# Tuning a nanobody against the ParE toxin

The surface this nanobody covers is mostly helical, with an adjoining patch of strand, and it mixes aromatic and aliphatic side chains with polar and acidic ones. It belongs to ParE, the toxin of the parDE type II toxin-antitoxin system from Algoriphagus. Every structure and binding effect described here is computed, and none has been measured.

Target sequence: MEFVWTYNASEEYIQILEYLEKKWSLRVANKFVQDVDEKLELLLTNYYTFQKVEEKKVQKFLINKHITLFYLVEGKKIVLLHFWNNSQDPNKLSL

Starting nanobody: QVQLQESGGGLVQPGGSLRLSCAASGTGRTLYYMGWYRQAPGKERELVASILGKTFIKYAESVEGRFTISRDNVKNTLYLQMNSLKPEDTAMYYCRDIGYDSWGQGTQVTVSS

Structure prediction before any mutation:
């Protein structure tokens, strides 16, 4: 099981980190990196523990109170689609 | 004050391998965004590989498939495994803490017959 970072997810991840660093601090940005790593590890643990996976269906996972990860599972890949700011207009989300 | 110290450079024949290490000291925190850069004579310094957290890794196209970046957060050490080395890989290699914009002193890699 491996993570695949789409172009959109990669760009959004970097943009969030740049915003957090500039607006707040490197410590806040580092905390977000830790949150993402922990949640991605949880996704792997849930996959190996339960082995029940909805193939090719977009799913969401709360990273923290501000950011939601959108992803799907395809075979042995967890494809990261978007890091979404929860305060944005949900009608602007393109899945 | 974060201090970065590269090691593992040297002279190697084409097709050979080297493993670079970058030890970080002067901080107790994990350095979340790290990278390797290189500079050949007369050229600009270029990104070779970066790692953000545990899972977000990028490589320069010229090294993809041959080089592997990794980290050991317990030892606070960044690695670059360089395989199938080519003369074009000859450069001074620098470790960088991208988050804090700190650089190491560099370690020379020379690939020559």
């Amino acid at each position: 099981m491996e993570f695949v970072w789409t172009y959109n997810a990669s760009e959004e991840y970097i943009q969030i980190l740049e915003y957090l660093e500039k607006k707040w601090s490197l410590r806040v940005a580092n905390k977000f990196v830790q949150d993402v790593d922990e949640k991605l590890e949880l996704l792997l643990t849930n996959y190996y523990t339960f082995q029940k996976v909805e193939e090719k269906k977009v799913q969401k996972f709360l990273i923290n109170k501000h950011i939601t990860l959108f992803y799907l599972v395809e075979g042995k890949k967890i494809v990261l689609l978007h890091f979404w700011n929860n305060s944005q207009d949900p009608n602007k989300l393109s899945l | 004050q974060v201090q970065l110290q590269e090691s593992g450079g040297g002279l190697v024949q084409p097709g050979g391998s080297l493993r670079l290490s970058c030890a970080a000291s002067g901080t107790g925190r994990t350095l979340y965004y790290m990278g390797w850069y290189r500079q050949a004579p007369g050229k600009e310094r270029e990104l070779v590989a970066s790692i953000l957290g545990k899972t977000f890794i990028k490589y320069a196209e010229s090294v993809e498939g041959r080089f592997t970046i990794s980290r050991d957060n317990v030892k606070n050490t960044l690695y670059l495994q360089m395989n199938s080395l080519k003369p074009e890989d000859t450069a001074m290699y620098y470790c960088r803490d991208i988050g804090y914009d700190s650089w190491g002193q560099g370690t020379q890699v020379t690939v020559s017959s």

Numbering is sequential along each chain, with no antibody scheme applied. At the start, the binder's CDR2 supplies most of the interface: Leu52 rests against target Tyr13, Leu17 and Val33, Lys54 meets Asp37, Thr55 touches Phe3, and Phe56 lies across Trp5, Ser10, Tyr13 and Ile14. Tyr32 in CDR1 contacts target Asn30 and Val33, while Tyr100 in CDR3 reaches Leu26.

Each mutant carries one swap and is compared with the parent, the best design so far.

## 1. What does G53S do in CDR2?

Prediction: G53S weakens binding, so the starting design remains the parent.

Gly53 only grazes target Val33 and Asp37, and serine makes similarly faint contact. However, the binder shifts: its Leu52 gains a backbone hydrogen bond to target Tyr13 but stops packing against that residue and Leu17. Even a small side chain may crowd this spot, or the loop may need glycine's flexibility.

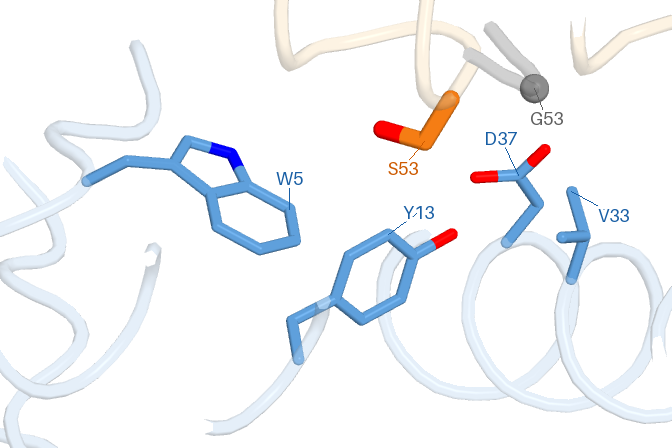
G53S near target Trp5, Tyr13, Val33 and Asp37, with the old side chain in gray, the new one in orange and target residues in blue. Each close-up shows one of several predicted models, with close polar atoms joined by dashes; the description keeps to bonds found in a majority of the models.

## 2. How does F56M compare with the aromatic ring?

Prediction: with F56M, computed binding goes up, and this mutant becomes the parent.

Methionine keeps the ring's contacts with target Trp5, Ser10 and Ile14 and gives up Tyr13. Elsewhere, binder Tyr32 picks up target Ala29. A flexible hydrophobic chain may fit this patch more comfortably than a rigid ring.

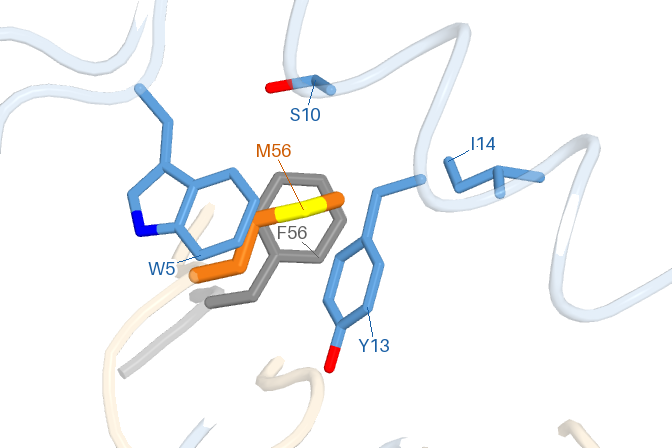
F56M beside target Trp5, Ser10, Tyr13 and Ile14.

## 3. What happens with G53R?

Prediction: G53R is expected to be a much weaker binder and is dropped.

Glycine sits lightly against target Val33 and Asp37, whereas the arginine mutant cannot be placed reliably on the target. A nearby acid might seem inviting for a positive charge, but both swaps here suggest that the position has little tolerance for a side chain.

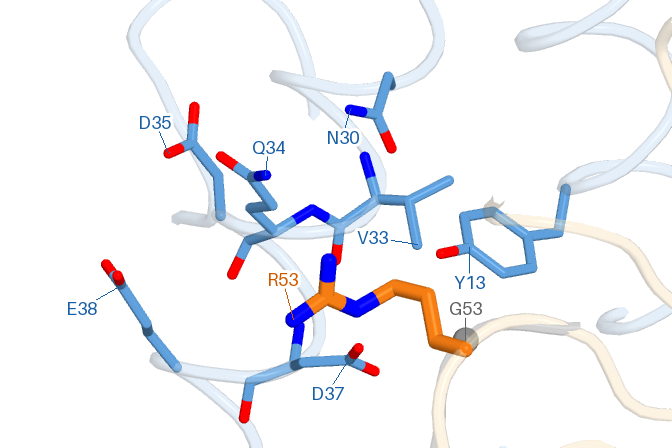
G53R laid onto the parent's pose, near target Tyr13, Val33, Gln34 and Asp37.

## 4. What does a larger ring, Y100W, do in CDR3?

Prediction: Y100W leaves computed binding about the same, and Tyr100 stays.

Tryptophan leans on target Leu26 just as tyrosine does. Its extra surface finds no new partner.

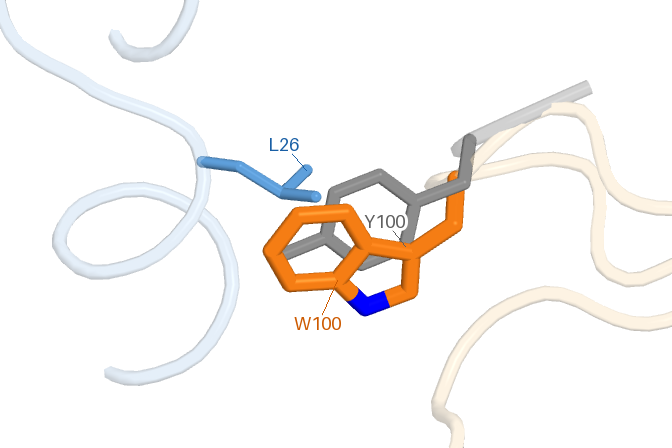
Y100W next to target Leu26.

## 5. What about G99L, one position earlier?

Prediction: the modelled interaction gets stronger with G99L, which is carried forward alongside F56M.

Gly99 only brushes target Glu21, while leucine makes a hydrophobic contact with Leu26. Binder Tyr32 moves from target Leu26 and Ala29 to Gln34, where it forms a hydrogen bond, and binder Lys54 gains a salt bridge to Glu41. The benefit could come from the added nonpolar surface, these adjustments, or both.

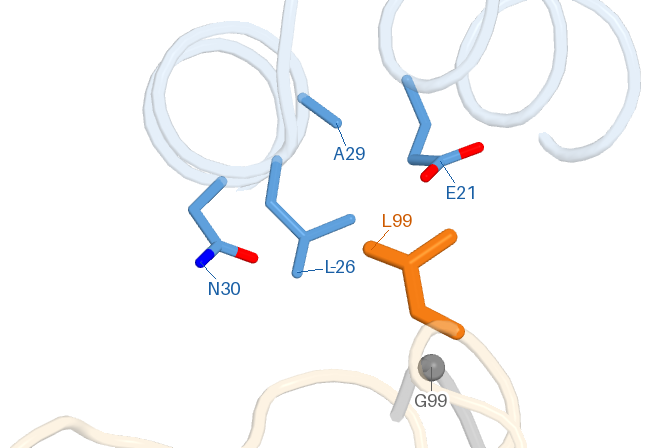
G99L among target Glu21, Leu26, Ala29 and Asn30.

## 6. How does a charge at position 52, L52R, play out?

Prediction: L52R greatly weakens binding, so the parent is unchanged.

Leu52 nestles among target Tyr13, Leu17 and Val33. Arginine leaves that cluster and forms a salt bridge with Glu21, with the binder in a different pose. Burying a charge among nonpolar groups is costly, which probably explains the move.

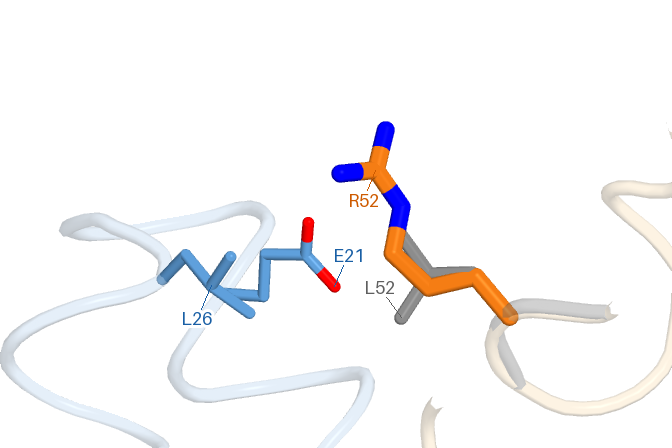
L52R with the old binder laid onto the new pose, near target Glu21 and Leu26.

## 7. What does Y100F reveal about the hydroxyl?

Prediction: Y100F binds about as tightly as the parent and is not adopted.

In this parent, Tyr100 touches target Leu26 and hydrogen bonds to Asn30. Phenylalanine keeps only the Leu26 contact, suggesting that the hydrogen bond contributes little.

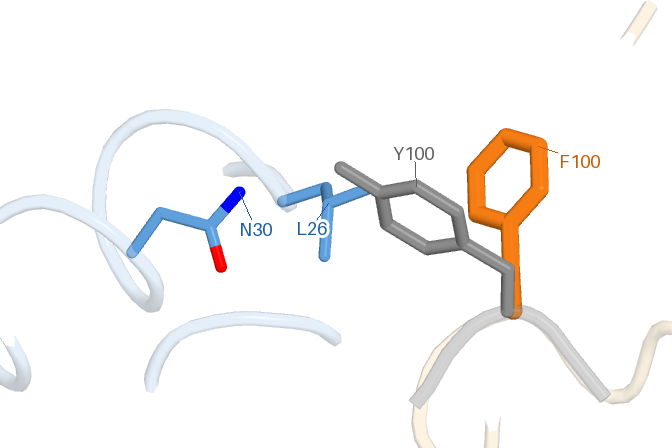
Y100F beside target Leu26 and Asn30.

## 8. What is the effect of Y33D in CDR1?

Prediction: computed binding goes down sharply with Y33D, and the tyrosine is kept.

Binder Tyr33 makes only glancing contact with target Ile14, yet the aspartate mutant has no dependable pose. So light a contact does not explain the loss. The ring may support the binder's own loops, or a negative charge may be unwelcome beside this hydrophobic patch.

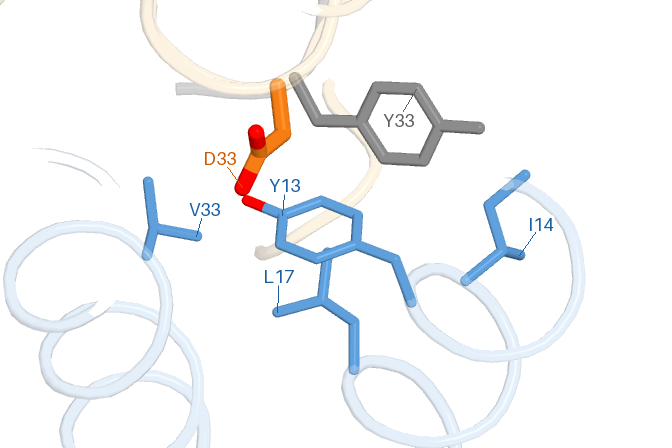
Y33D near target Tyr13, Ile14, Leu17 and Val33.

## 9. How does the shorter side chain of L52V fare?

Prediction: the L52V mutant binds more weakly, so Leu52 stays.

Valine still touches target Tyr13 and Val33 but no longer reaches Leu17. The chemistry suits the cluster, but the side chain appears too short to fill it.

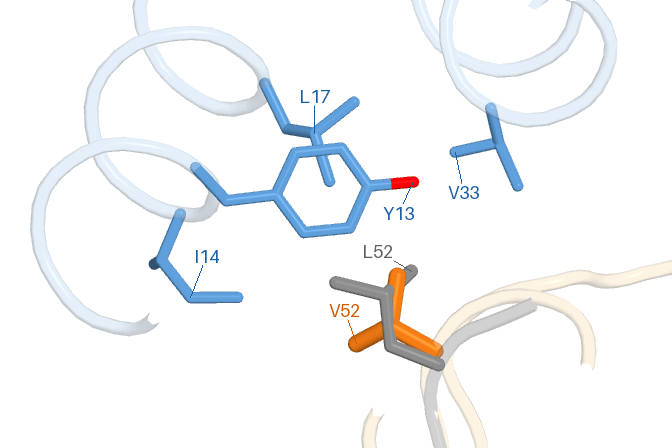
L52V facing target Tyr13, Ile14, Leu17 and Val33.

## 10. And a ring in the same place, L52F?

Prediction: L52F makes the modelled interaction far weaker and is set aside.

Leucine's fit against target Tyr13, Leu17 and Val33 gives way to an uncertain placement of the whole binder. The ring is probably too bulky or too rigid. Together with valine and arginine, it suggests that this site selects for shape as well as hydrophobicity.

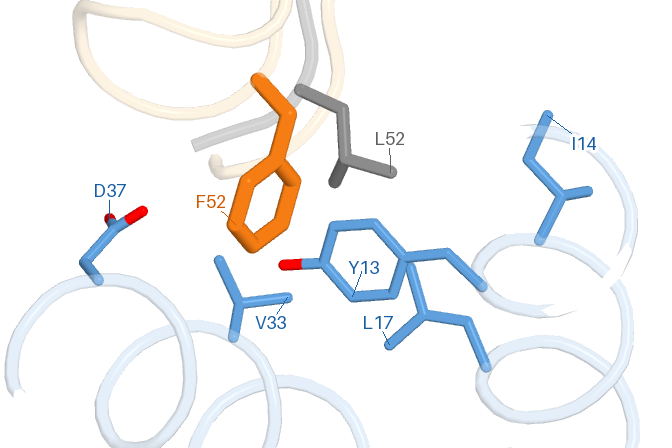
L52F laid onto the parent's pose, among target Tyr13, Ile14, Leu17, Val33 and Asp37.

## 11. What follows from K54N?

Prediction: K54N is expected to be a far weaker binder, and the parent stands.

Lys54 lies against target Asp37, makes a backbone hydrogen bond to it and forms a salt bridge with Glu41. Asparagine holds no lasting contact. As the pose shifts, binder Thr55 trades target Phe3 for a hydrogen bond to Asp37, and binder Tyr32 loses Gln34. A long, positive side chain seems to help seat the loop on this acidic stretch.

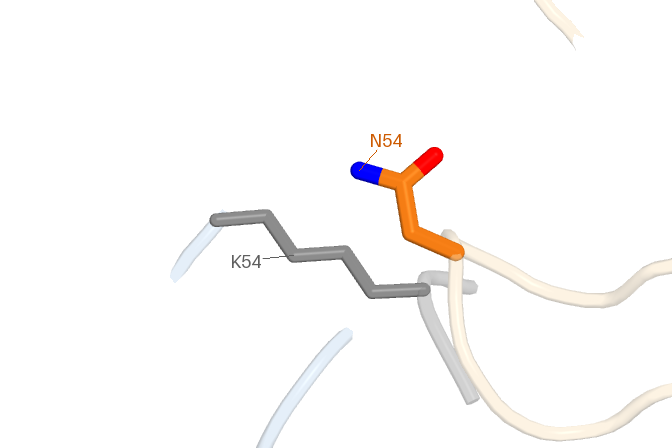
K54N with the old binder laid onto the new pose, where no target residue is close enough to be drawn.

## 12. What does Y100R do in place of the ring?

Prediction: Y100R strengthens binding and joins F56M and G99L in the parent.

Arginine keeps the contact with target Leu26 and replaces tyrosine's hydrogen bond to Asn30 with a salt bridge to Glu21. Binder Arg29 also arrives at target Leu26 and Arg27, despite the like charge, while binder Tyr32 loses Gln34 and Leu52 loses Val33. Arginine's nonpolar stem and charged tip look well matched to this spot, though with so much moving, the salt bridge may not be the cause of the gain.

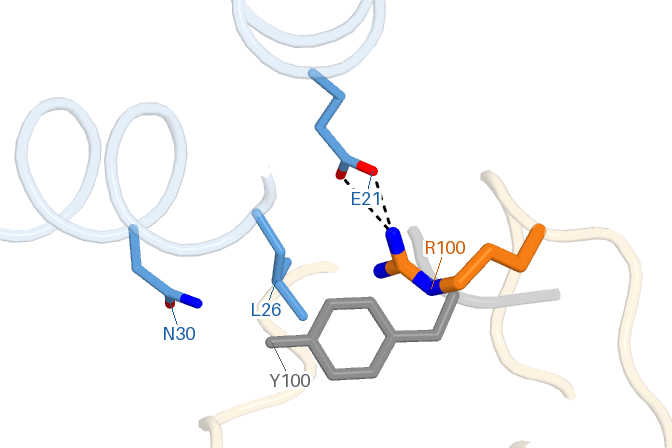
Y100R beside target Glu21, Leu26 and Asn30.

## 13. How does added bulk, T55F, affect CDR2?

Prediction: computed binding hardly changes with T55F, so Thr55 remains.

Threonine touches target Phe3 and hydrogen bonds to Trp5 through both backbone and side chain. Phenylalanine keeps Phe3 and the backbone bond and spreads onto Asp37, Leu40, Glu41 and Leu44, while binder Lys54 regains its Glu41 salt bridge. The contacts do not explain why this broader footprint brings no gain.

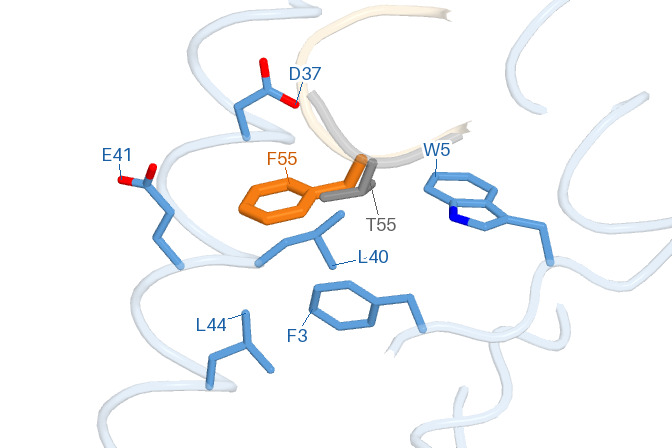
T55F among target Phe3, Trp5, Asp37, Leu40, Glu41 and Leu44.

## 14. What does an aromatic swap, K54Y, do?

Prediction: binding is much weaker with K54Y, and the swap is discarded.

Tyrosine loses lysine's hold on target Asp37 and finds no steady replacement. The binder shifts, pulling its Tyr32 from target Glu21 and Asn30 and its Thr55 from Phe3. This parent lacks the Glu41 salt bridge, so lysine's value probably extends beyond that pairing to its fit at Asp37.

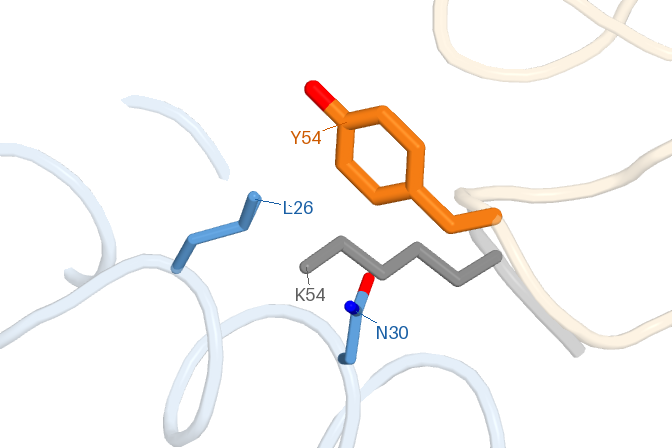
K54Y with the old binder laid onto the new pose, near target Leu26 and Asn30.

## 15. How does L52F behave now that the parent has Arg100?

Prediction: L52F again gives a far weaker binder and is left out.

Leu52 now contacts target Tyr13 and Leu17 without Val33, but the phenylalanine mutant still has no trustworthy pose. The adjusted interface apparently offers no more room for a ring.

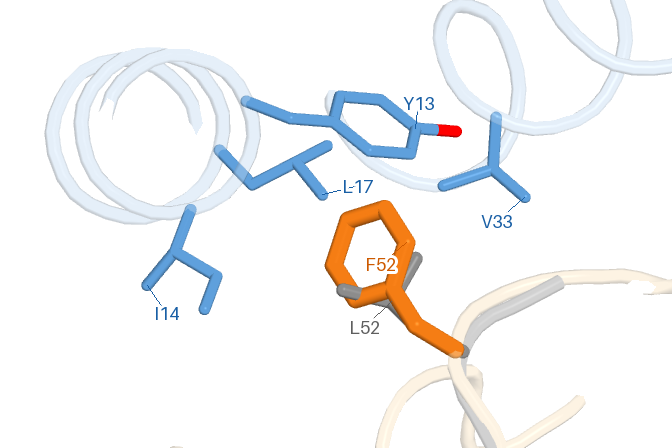
L52F laid onto the parent's pose, near target Tyr13, Ile14, Leu17 and Val33.

## 16. What changes with R100T?

Prediction: R100T leaves the modelled interaction about as strong, and Arg100 is retained.

Threonine gives up the salt bridge and only skims target Glu21 and Leu26. Binder Tyr32 moves from target Leu17 and Glu21 back to Gln34, while binder Leu99 takes up Leu17. These adjustments may compensate, and the salt bridge itself appears dispensable.

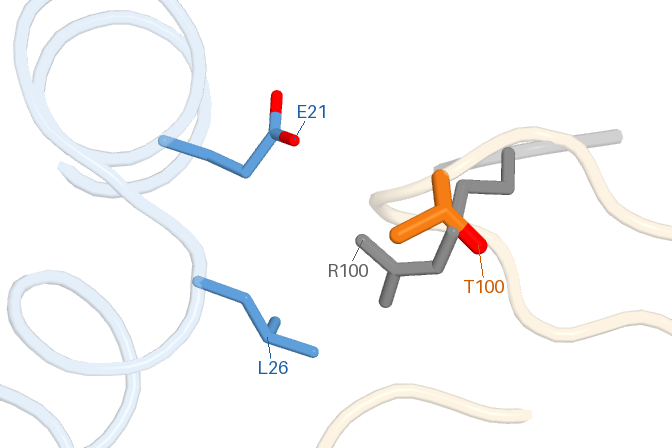
R100T near target Glu21 and Leu26.

## 17. What does trimming a methyl group, T55S, do?

Prediction: T55S makes no real difference to binding, so the parent stays.

Serine loses target Phe3 and the side-chain hydrogen bond to Trp5, but keeps the backbone bond to Trp5 and adds hydrogen bonds to Asp37. Binder Leu52 regains target Val33, and binder Lys58 bonds to Ser10. All three residues tried here share the backbone bond to Trp5, which may explain the tolerance.

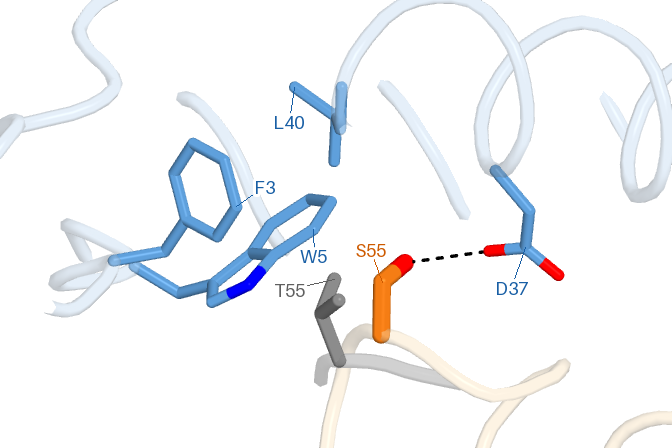
T55S beside target Phe3, Trp5, Asp37 and Leu40.

## What this target asks of a binder

The best design is F56M+G99L+Y100R. It is predicted to bind much more tightly than the start, with a confidently modelled interface.

Final sequence: QVQLQESGGGLVQPGGSLRLSCAASGTGRTLYYMGWYRQAPGKERELVASILGKTMIKYAESVEGRFTISRDNVKNTLYLQMNSLKPEDTAMYYCRDILRDSWGQGTQVTVSS

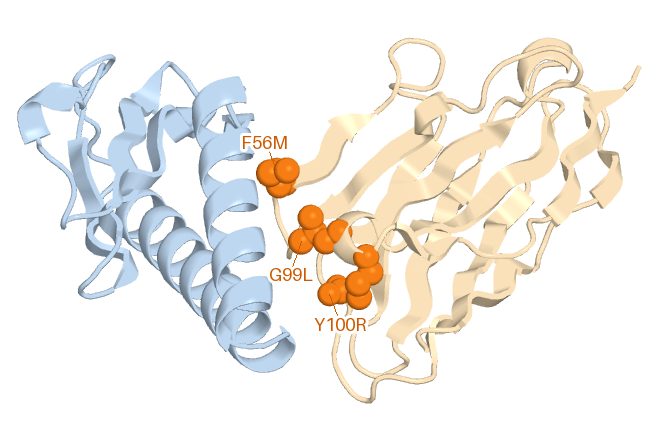
The final complex, with the target in pale blue, the binder in pale orange and the side chains that differ from the start as orange spheres.

The predictions favor a closely fitted CDR2: leucine at binder position 52 against target Tyr13 and Leu17, glycine at 53, lysine at 54 beside Asp37, and flexible methionine at 56 over Trp5, Ser10 and Ile14. Position 55 accepts small or large side chains while its backbone bonds to target Trp5.

In CDR1, binder Tyr33 is worth keeping beside target Ile14. Binder Tyr32 spans the helical surface from Leu17 to Val33, although no swap tests it. In CDR3, the predictions prefer leucine to glycine at 99, where it ends up against target Glu18. At 100, near target Glu21 and Leu26, they favor arginine over tyrosine, with threonine doing about as well as arginine.

The changes they argue against are charge, a ring or a shorter chain at 52, a side chain at 53, neutral replacements for Lys54, and an acid at 33.